# Mutating a minibinder against a Bacteroidota peptidase M15B domain

The target is a peptidase M15B domain-containing protein from Bacteroidota.

Target sequence: MKNLGILILFFAFWNPLGAQVYTIDSALVNKAEFDTIQKKYLLGKFNPAAEKDFSLISSKYTLKIGIYLRTDVYNAFIAMRDSALKDGITLTIVSATRTFEHQKMIWENKWNGRQYVGGKLLNTAYPDEVERAKVILKYSSMPGTSRHHWGADIDFNSVDPAYFKTATGIKVLQWLETHAAHFGFCRPYTPFGESRKTGFQPEEWHWSYVPVAYKFQQSYQKQINNLDIEGFDGDETVFSVRVIENYVLGVDSVCWK

Starting binder: MSESLEGRSPKQLIKLLKALIEYLDELIEELKNSNPPYAYDIIQQIIATIKKIIAVIKQLAKS

Folding the sequences together gives this model.
Amino acid sequence: MKNLGILILFFAFWNPLGAQVYTIDSALVNKAEFDTIQKKYLLGKFNPAAEKDFSLISSKYTLKIGIYLRTDVYNAFIAMRDSALKDGITLTIVSATRTFEHQKMIWENKWNGRQYVGGKLLNTAYPDEVERAKVILKYSSMPGTSRHHWGADIDFNSVDPAYFKTATGIKVLQWLETHAAHFGFCRPYTPFGESRKTGFQPEEWHWSYVPVAYKFQQSYQKQINNLDIEGFDGDETVFSVRVIENYVLGVDSVCWK
Amino acid sequence: MSESLEGRSPKQLIKLLKALIEYLDELIEELKNSNPPYAYDIIQQIIATIKKIIAVIKQLAKS
Repeated sequence: MKNLGILILFFAFWNPLGAQVYTIDSALVNKAEFDTIQKKYLLGKFNPAAEKDFSLISSKYTLKIGIYLRTDVYNAFIAMRDSALKDGITLTIVSATRTFEHQKMIWENKWNGRQYVGGKLLNTAYPDEVERAKVILKYSSMPGTSRHHWGADIDFNSVDPAYFKTATGIKVLQWLETHAAHFGFCRPYTPFGESRKTGFQPEEWHWSYVPVAYKFQQSYQKQINNLDIEGFDGDETVFSVRVIENYVLGVDSVCWK
Repeated sequence: MSESLEGRSPKQLIKLLKALIEYLDELIEELKNSNPPYAYDIIQQIIATIKKIIAVIKQLAKS
């Protein structure tokens, strides 16, 4: 009732000036001309195997079967991998492009207690659904909100933080932090601090190819809102966690160029 | 999407309605603190949220 009254006042205030109508129409036209990326590619609702812009990742670089990257991302990875190898560093792909349906299966297995998370079945341990969502969101995206949907993000070597505390993992991370930018890669999920205030827990393994991912991130921000994130169990929590503002956009400023 | 609403139980629809109303409240508070051009984006989100609230209410009325 109170909020409805406020809304009526804002609509009346918003609408009286003819200049605002022209400004909005012009901005919408310009925004549409700017955004050539279809929503399905932003939300992971496509099959990478059927897309001409994607390449199957060779078994030379991964133990996974049937994983894909955008071809220009894959070529940049190969150049980086070859350079790393000369320095005695082996980069292996453990995750690449992920579809909406794949992310939905991951999310719903955790959400419904079909998979243990931190030794717990979350549907039992967290009957409060917002808290359950926040537990999953420490390291797992909601379907439609993962940067892996864009085909420009790679998980290197291990998704276990403990690997990056080993002698080998420390050398891998130091190499990436020193050299990945030369090949166009940035780390979106850095330690929380001045350059990153919100989002997933830090991920040493996750690297993003900026020339592609930046365009997708810009298009996502302009075209996708919290109402577009739906179609999975617990999707009503999107609004309470503000998944776009806090998670999709919760990336290090180095990836925002 | 209206089709996703048809597959939901009344309990799920009520849960979604409550979440949308809370989200609408938050958007209205953000609008109070915003200036053009960002206010226009918030107004569009408010309109879309109200439309979804109405769709959920209509689906509940079908029961």

All structures here are predictions, and every change in binding is a computer model's judgment of them, not a measurement.

## The binder's helices and target F239

Step 1 makes Y40F and I43W in helix 2 of the starting binder, the first parent. Neither original residue has a lasting contact with the target. Predicted binding is essentially unchanged, so the parent stays. The binder shifts, but the new rings find no steady partner either, which probably explains the indifference.

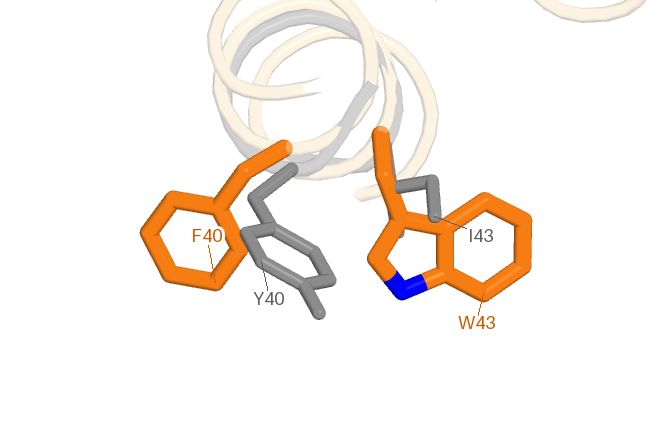
Y40F and I43W, with the old binder laid onto the new pose, old side chains in gray and new ones in orange; target residues, blue in close-ups, are too distant to be drawn here. Each close-up shows one of several predicted models, with close polar atoms joined by dashes; the description keeps to bonds found in a majority of the models.

Step 2 combines L20Y, E26M, T49V and I50L. In the parent, L20 rests against target F239, E26 forms a salt bridge with target R242, T49 grazes target L227, and I50 has no steady partner. The variant underperforms in silico and is dropped. It binds in a different pose, with Y20 against target L227 and F239, V49 against L227, and M26 and L50 unengaged. The lost salt bridge and the extra bulk at position 20 are both plausible causes.

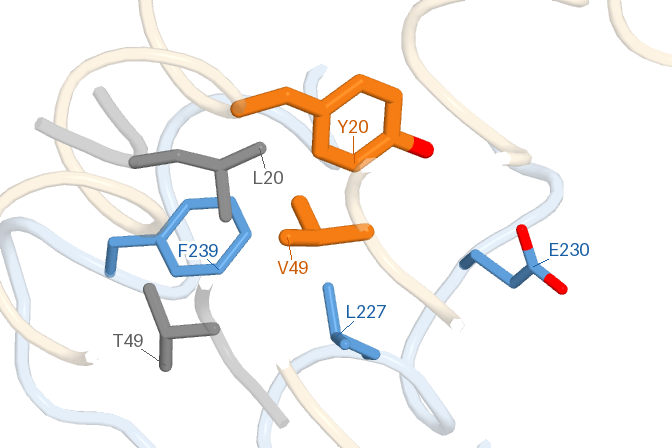
L20Y and T49V, with target L227, E230 and F239.

## Target E129 and E236, and the binder's outlying positions

Step 3 brings K15N, K32V and I50Y. Of the original residues only K15 engages the target, pairing with E129 and lying against E236. The result is a large predicted loss, and the parent stays. The variant cannot be placed reliably on the target. A short, neutral asparagine is probably a poor substitute for lysine between acidic side chains, although a bulky Y50 could also disturb the binder's fold.

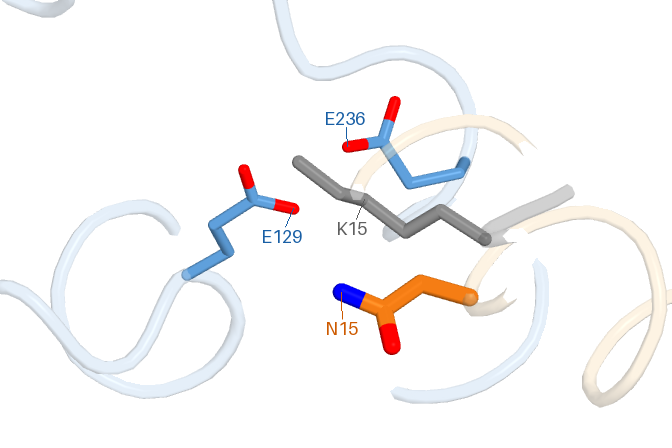
K15N, with target E129 and E236.

Step 4 tries D25L in helix 1 and I50M in helix 2, where neither original residue holds on to the target. It is expected to bind about as well as the parent and is not kept. The pose shifts, yet both positions stay out of contact. Position 50 appears to tolerate a flexible hydrophobic replacement.

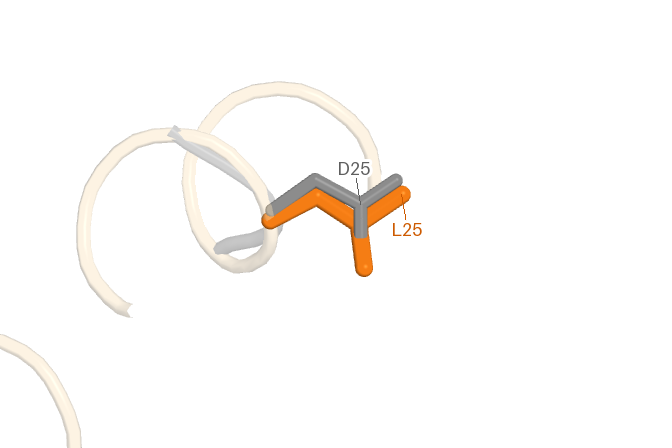
D25L, with the old binder laid onto the new pose and no target residue near enough to draw.

## Target N225, N226 and R242

Step 5 makes L31Y, Y40K, Q44I and A48Q. A48 lightly brushes target L227, and the others have no persistent contacts. The prediction comes out about level, leaving the parent in place. In a shifted pose, Q48 hydrogen-bonds to target N225, while the unmutated L16 and Q45 settle against target E236 and N225, respectively. The other new residues stay unengaged. The contacts do not explain why these additions bring no net benefit.

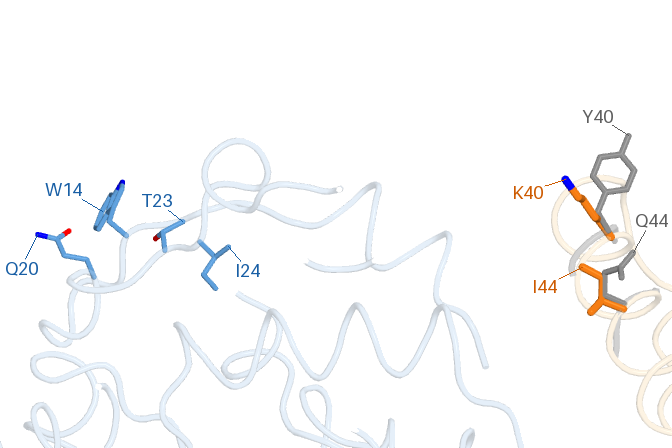
Y40K and Q44I, with target W14, Q20, T23 and I24.

Step 6 introduces Y23N, Y40S, I43W and Q44M. Only Y23 has steady contacts: it hydrogen-bonds to target N226 and lies against target F239 and R242. This variant is expected to be a much weaker binder and is discarded. No dependable pose emerges. Y23N is the likeliest cause, since mutations at the other positions are tolerated in steps 1 and 5. Asparagine can form hydrogen bonds, but it lacks tyrosine's reach and broad packing face.

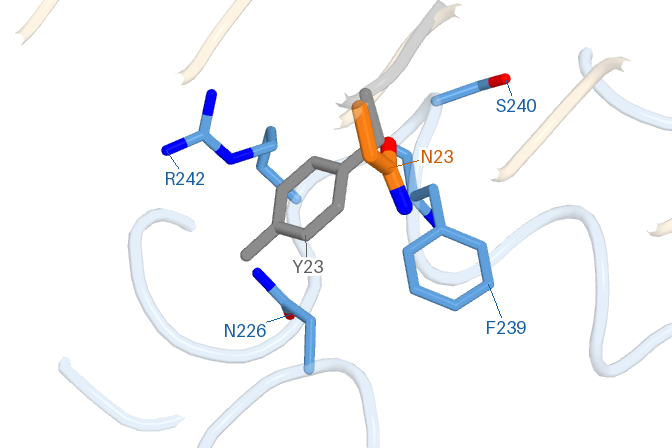
Y23N laid onto the parent's pose, with target N226, F239, S240 and R242.

Step 7 consists of D25G, E26K and Q44I. E26 is the salt-bridge partner of target R242, while D25 and Q44 make no regular contact. The set is expected to hurt, and the parent remains. The pose shifts, and K26 only skims target S240 and R242. Placing a positive charge beside arginine probably turns attraction into repulsion, and glycine may also loosen helix 1.

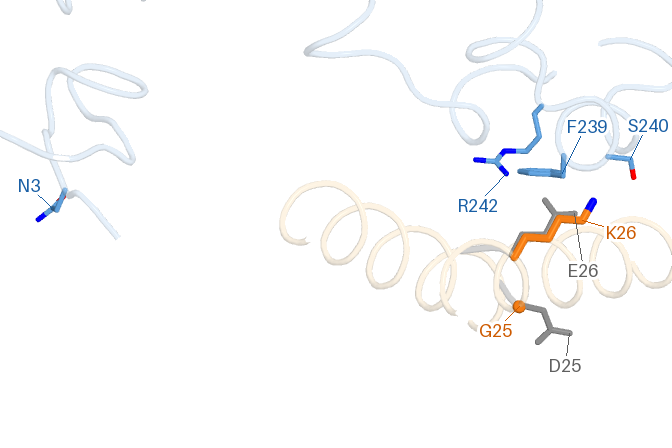
E26K and D25G, with target N3, F239, S240 and R242.

## Hydrophobic residues in and around the interface

Step 8 applies L20S, K32Q and Q45F. L20 sits against target F239, whereas K32 and Q45 have no stable partners in this parent. The variant underperforms badly in silico and is set aside. Its pose is too uncertain to read contacts from. A small, polar serine would plausibly leave the target's phenylalanine ring poorly covered, though Q45F may contribute too.

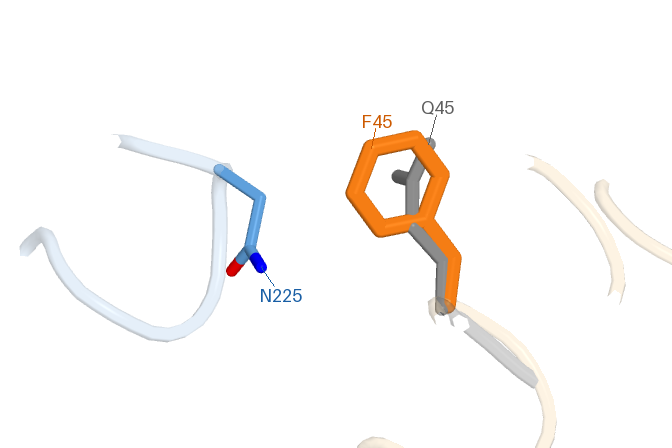
Q45F laid onto the parent's pose, with target N225.

Step 9 makes I28T, Y40V and I50N, all at positions without sustained target contact. A predicted loss follows, so none is kept. The model cannot settle on a pose, and the parent's contacts offer no explanation. One possibility is that the isoleucines help hold the helices together, a job that more polar side chains would do less well.

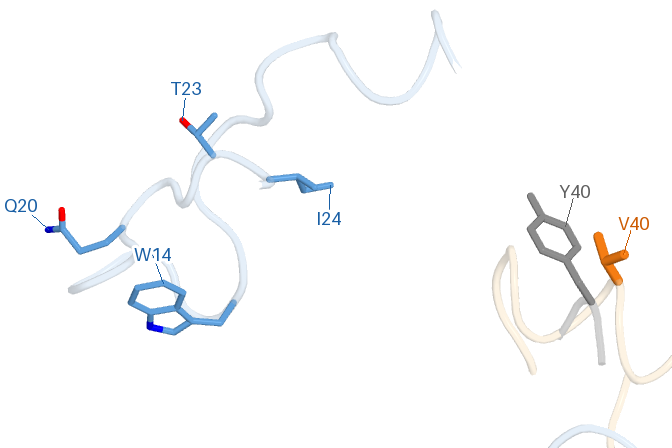
Y40V, with target W14, Q20, T23 and I24.

## Along the target from D235 to R242

Step 10 combines Q12Y, E26S, P37E and A48Q. Beforehand, E26 pairs with target R242, A48 just reaches target L227, and Q12 and P37 are unengaged. The variant outperforms the parent in silico and replaces it, carrying all four mutations forward.

Y12 now hydrogen-bonds to target D235 and leans on E236. S26 holds target R242 through a hydrogen bond, so a salt bridge is apparently not essential here. Q48 hydrogen-bonds to target N225 and lies against L227, while E37 finds no partner. As the pose shifts, L16 takes over from A19 against target E236, and Q45 meets target N225. Y12 is an appealing explanation, since A48Q also appears in the neutral step 5, but no mutation is tested alone.

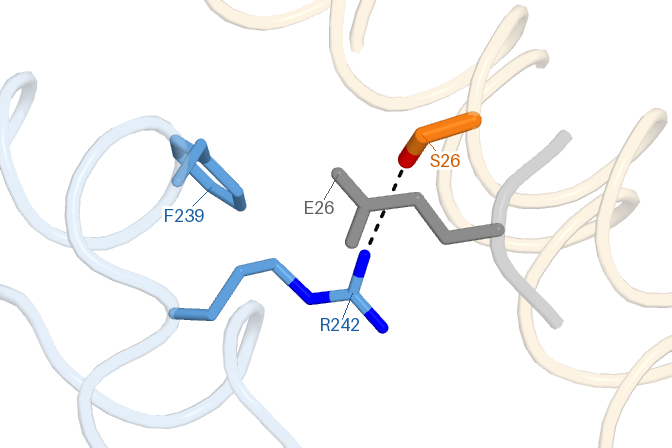
E26S, with target F239 and R242.

Step 11 puts E3I, L20M, Y23F and E30N into the new parent. E3 has no steady partner, L20 contacts target F239, and E30 forms a salt bridge with target R242. Y23 nestles against target N226, F239 and R242, with a hydrogen bond to N226. The predicted loss is large, and the variant is dropped. It has no trustworthy pose. Modest substitutions may add up here: phenylalanine lacks the tyrosine hydroxyl, asparagine lacks the glutamate charge, and methionine reshapes the hydrophobic contact.

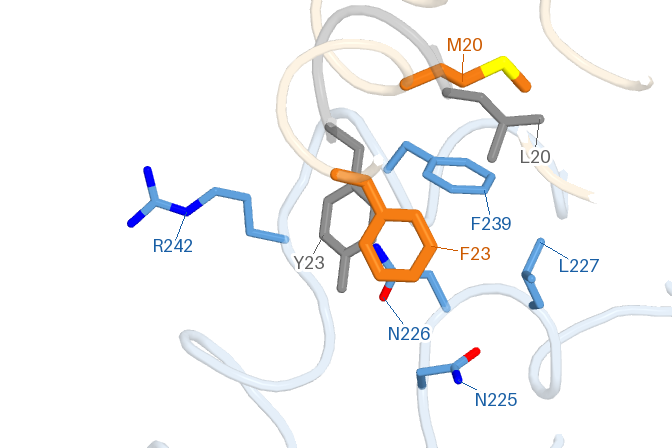
Y23F and L20M, with target N225, N226, L227, F239 and R242.

Step 12 tests R8N, L20Y and Q45L. From its loop, R8 forms a salt bridge with target D235, while L20 touches target F239 and Q45 touches target N225. These mutations are expected to hurt severely, and the parent stands. The complex can no longer be modelled with confidence. L20Y also features in the loss at step 2, suggesting that tyrosine fits poorly there, and removing the arginine's charge may compound the problem.

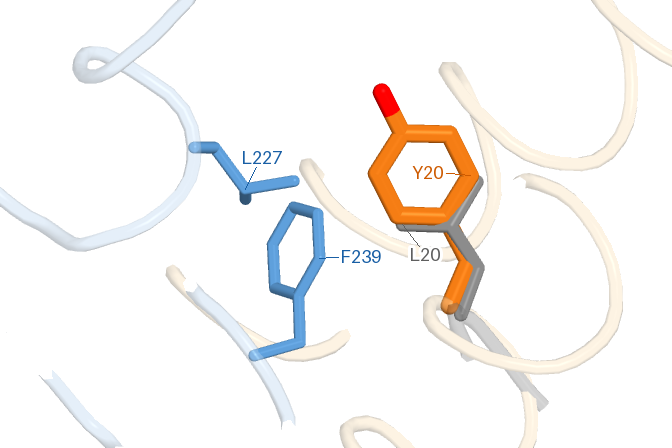
L20Y laid onto the parent's pose, with target L227 and F239.

## Target L227 and R242

Step 13 makes I42L, T49V and Q59A, all in helix 2. T49 has a glancing contact with target L227, and I42 and Q59 have no steady ones. This is a predicted gain, and the variant becomes the parent. V49 now packs against target L227, Q45 leaves target N225 as the pose shifts, and L42 and A59 remain unengaged. Valine replaces threonine's hydroxyl with a methyl group, which should suit a leucine neighbor. Still, T49V is not isolated, and its presence in step 2 shows that it does not guarantee a gain.

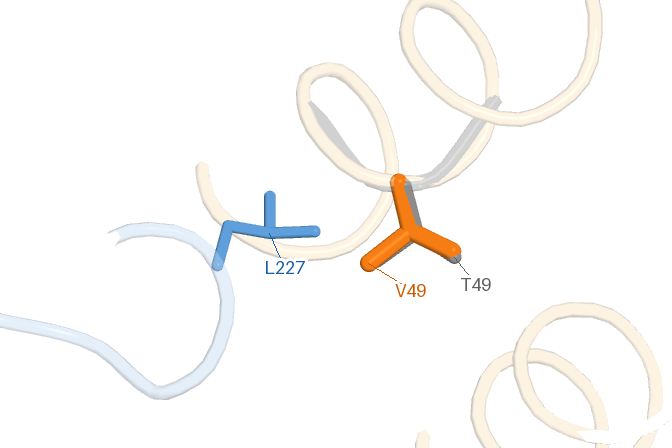
T49V, with target L227 and the old binder laid onto the new pose.

Step 14 pairs S26Q with Y38T. S26 hydrogen-bonds to target R242, and Y38 makes no consistent contact. The variant is expected to be a stronger binder, so both mutations pass into the parent. Q26 keeps a hydrogen bond to target R242 and T38 has no partner, so the contacts alone do not explain the gain. The longer glutamine may reach the arginine more comfortably. Glutamate, serine and glutamine all offer it a side-chain oxygen, which the methionine and lysine tried earlier cannot.

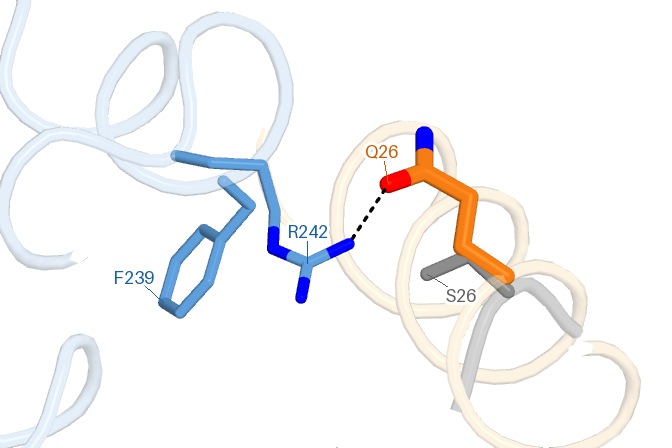
S26Q, with target F239 and R242.

## The periphery and the region around target N226

Step 15 introduces Y40E and V56T at helix 2 positions that do not regularly meet the target. Predicted binding hardly moves, and the parent is retained. Neither new residue gains a contact, in keeping with the tolerance of position 40 in steps 1 and 5.

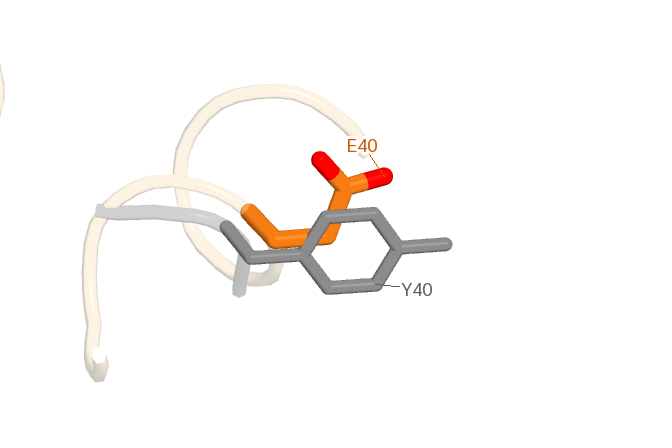
Y40E, with no target residue close enough to be shown.

Step 16 tries I14Q and Q45E. Neither I14 nor Q45 has a steady target contact in the current parent. The variant roughly matches it in silico and is not adopted. Q14 stays unengaged and E45 only grazes target N225 and N226, probably too lightly to matter.

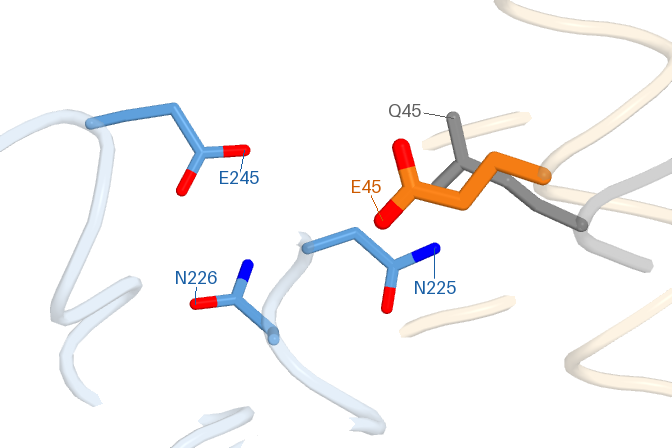
Q45E, with target N225, N226 and E245.

Step 17 makes R8Y and Y23E. R8 pairs with target D235, while Y23 hydrogen-bonds to target N226 and rests against N226, F239 and R242. A far weaker binder is predicted, and the parent stays. No reliable pose is found. The variant presumably gives up both the loop's salt bridge and the aromatic packing at position 23, though their shares of the loss cannot be separated.

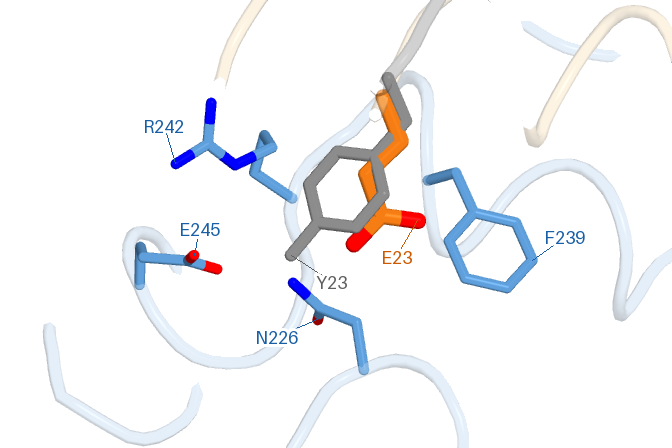
Y23E laid onto the parent's pose, with target N226, F239, R242 and E245.

## The whole interface

The best design is the parent established in step 14. It differs from the start by Q12Y, E26Q, P37E, Y38T, I42L, A48Q, T49V and Q59A. It far outperforms the start in silico, and its interface is predicted with confidence.

Final binder: MSESLEGRSPKYLIKLLKALIEYLDQLIEELKNSNPETAYDLIQQIIQVIKKIIAVIKALAKS

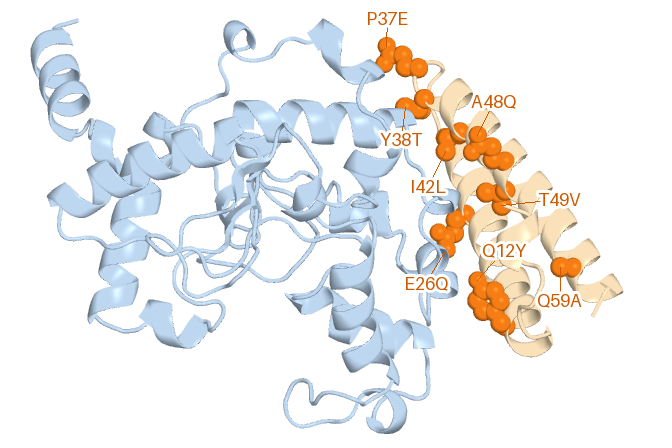
The final complex, with the target in pale blue, the binder in pale orange and side chains that differ from the start as orange spheres.

The predictions favor a hydrophobic center on helix 1, where binder L16, A19, L20 and Y23 gather around target F239. Leucine is the preferred residue at position 20, and tyrosine at position 23, where it also hydrogen-bonds to target N226. Every variant that replaces either is a predicted loss, although each carries other mutations too. On helix 2, the favored design sets a small hydrophobic V49 and the long side chain of K52 against target L227.

Around this center, the predictions favor complementary charges and hydrogen bonds. Positive side chains meet the target's acids: binder R8 with D235, binder K15 with E129 and E236, and binder K52 with E230. Target R242 is served by an acidic E30 and a hydrogen-bond acceptor at position 26, glutamine in the best design. Binder S4, Y12 and Q48 add hydrogen bonds to target E230, D235 and N225, respectively.

The same predictions argue against stripping the charge from binder positions 8, 15 or 30, placing lysine or methionine at 26, or making 28 and 50 polar together, though each warning rests on combined mutations. Little is expected from varying outlying positions such as 40. What they favor most is keeping leucine and tyrosine against target F239, with suitable partners for the charged residues on either side.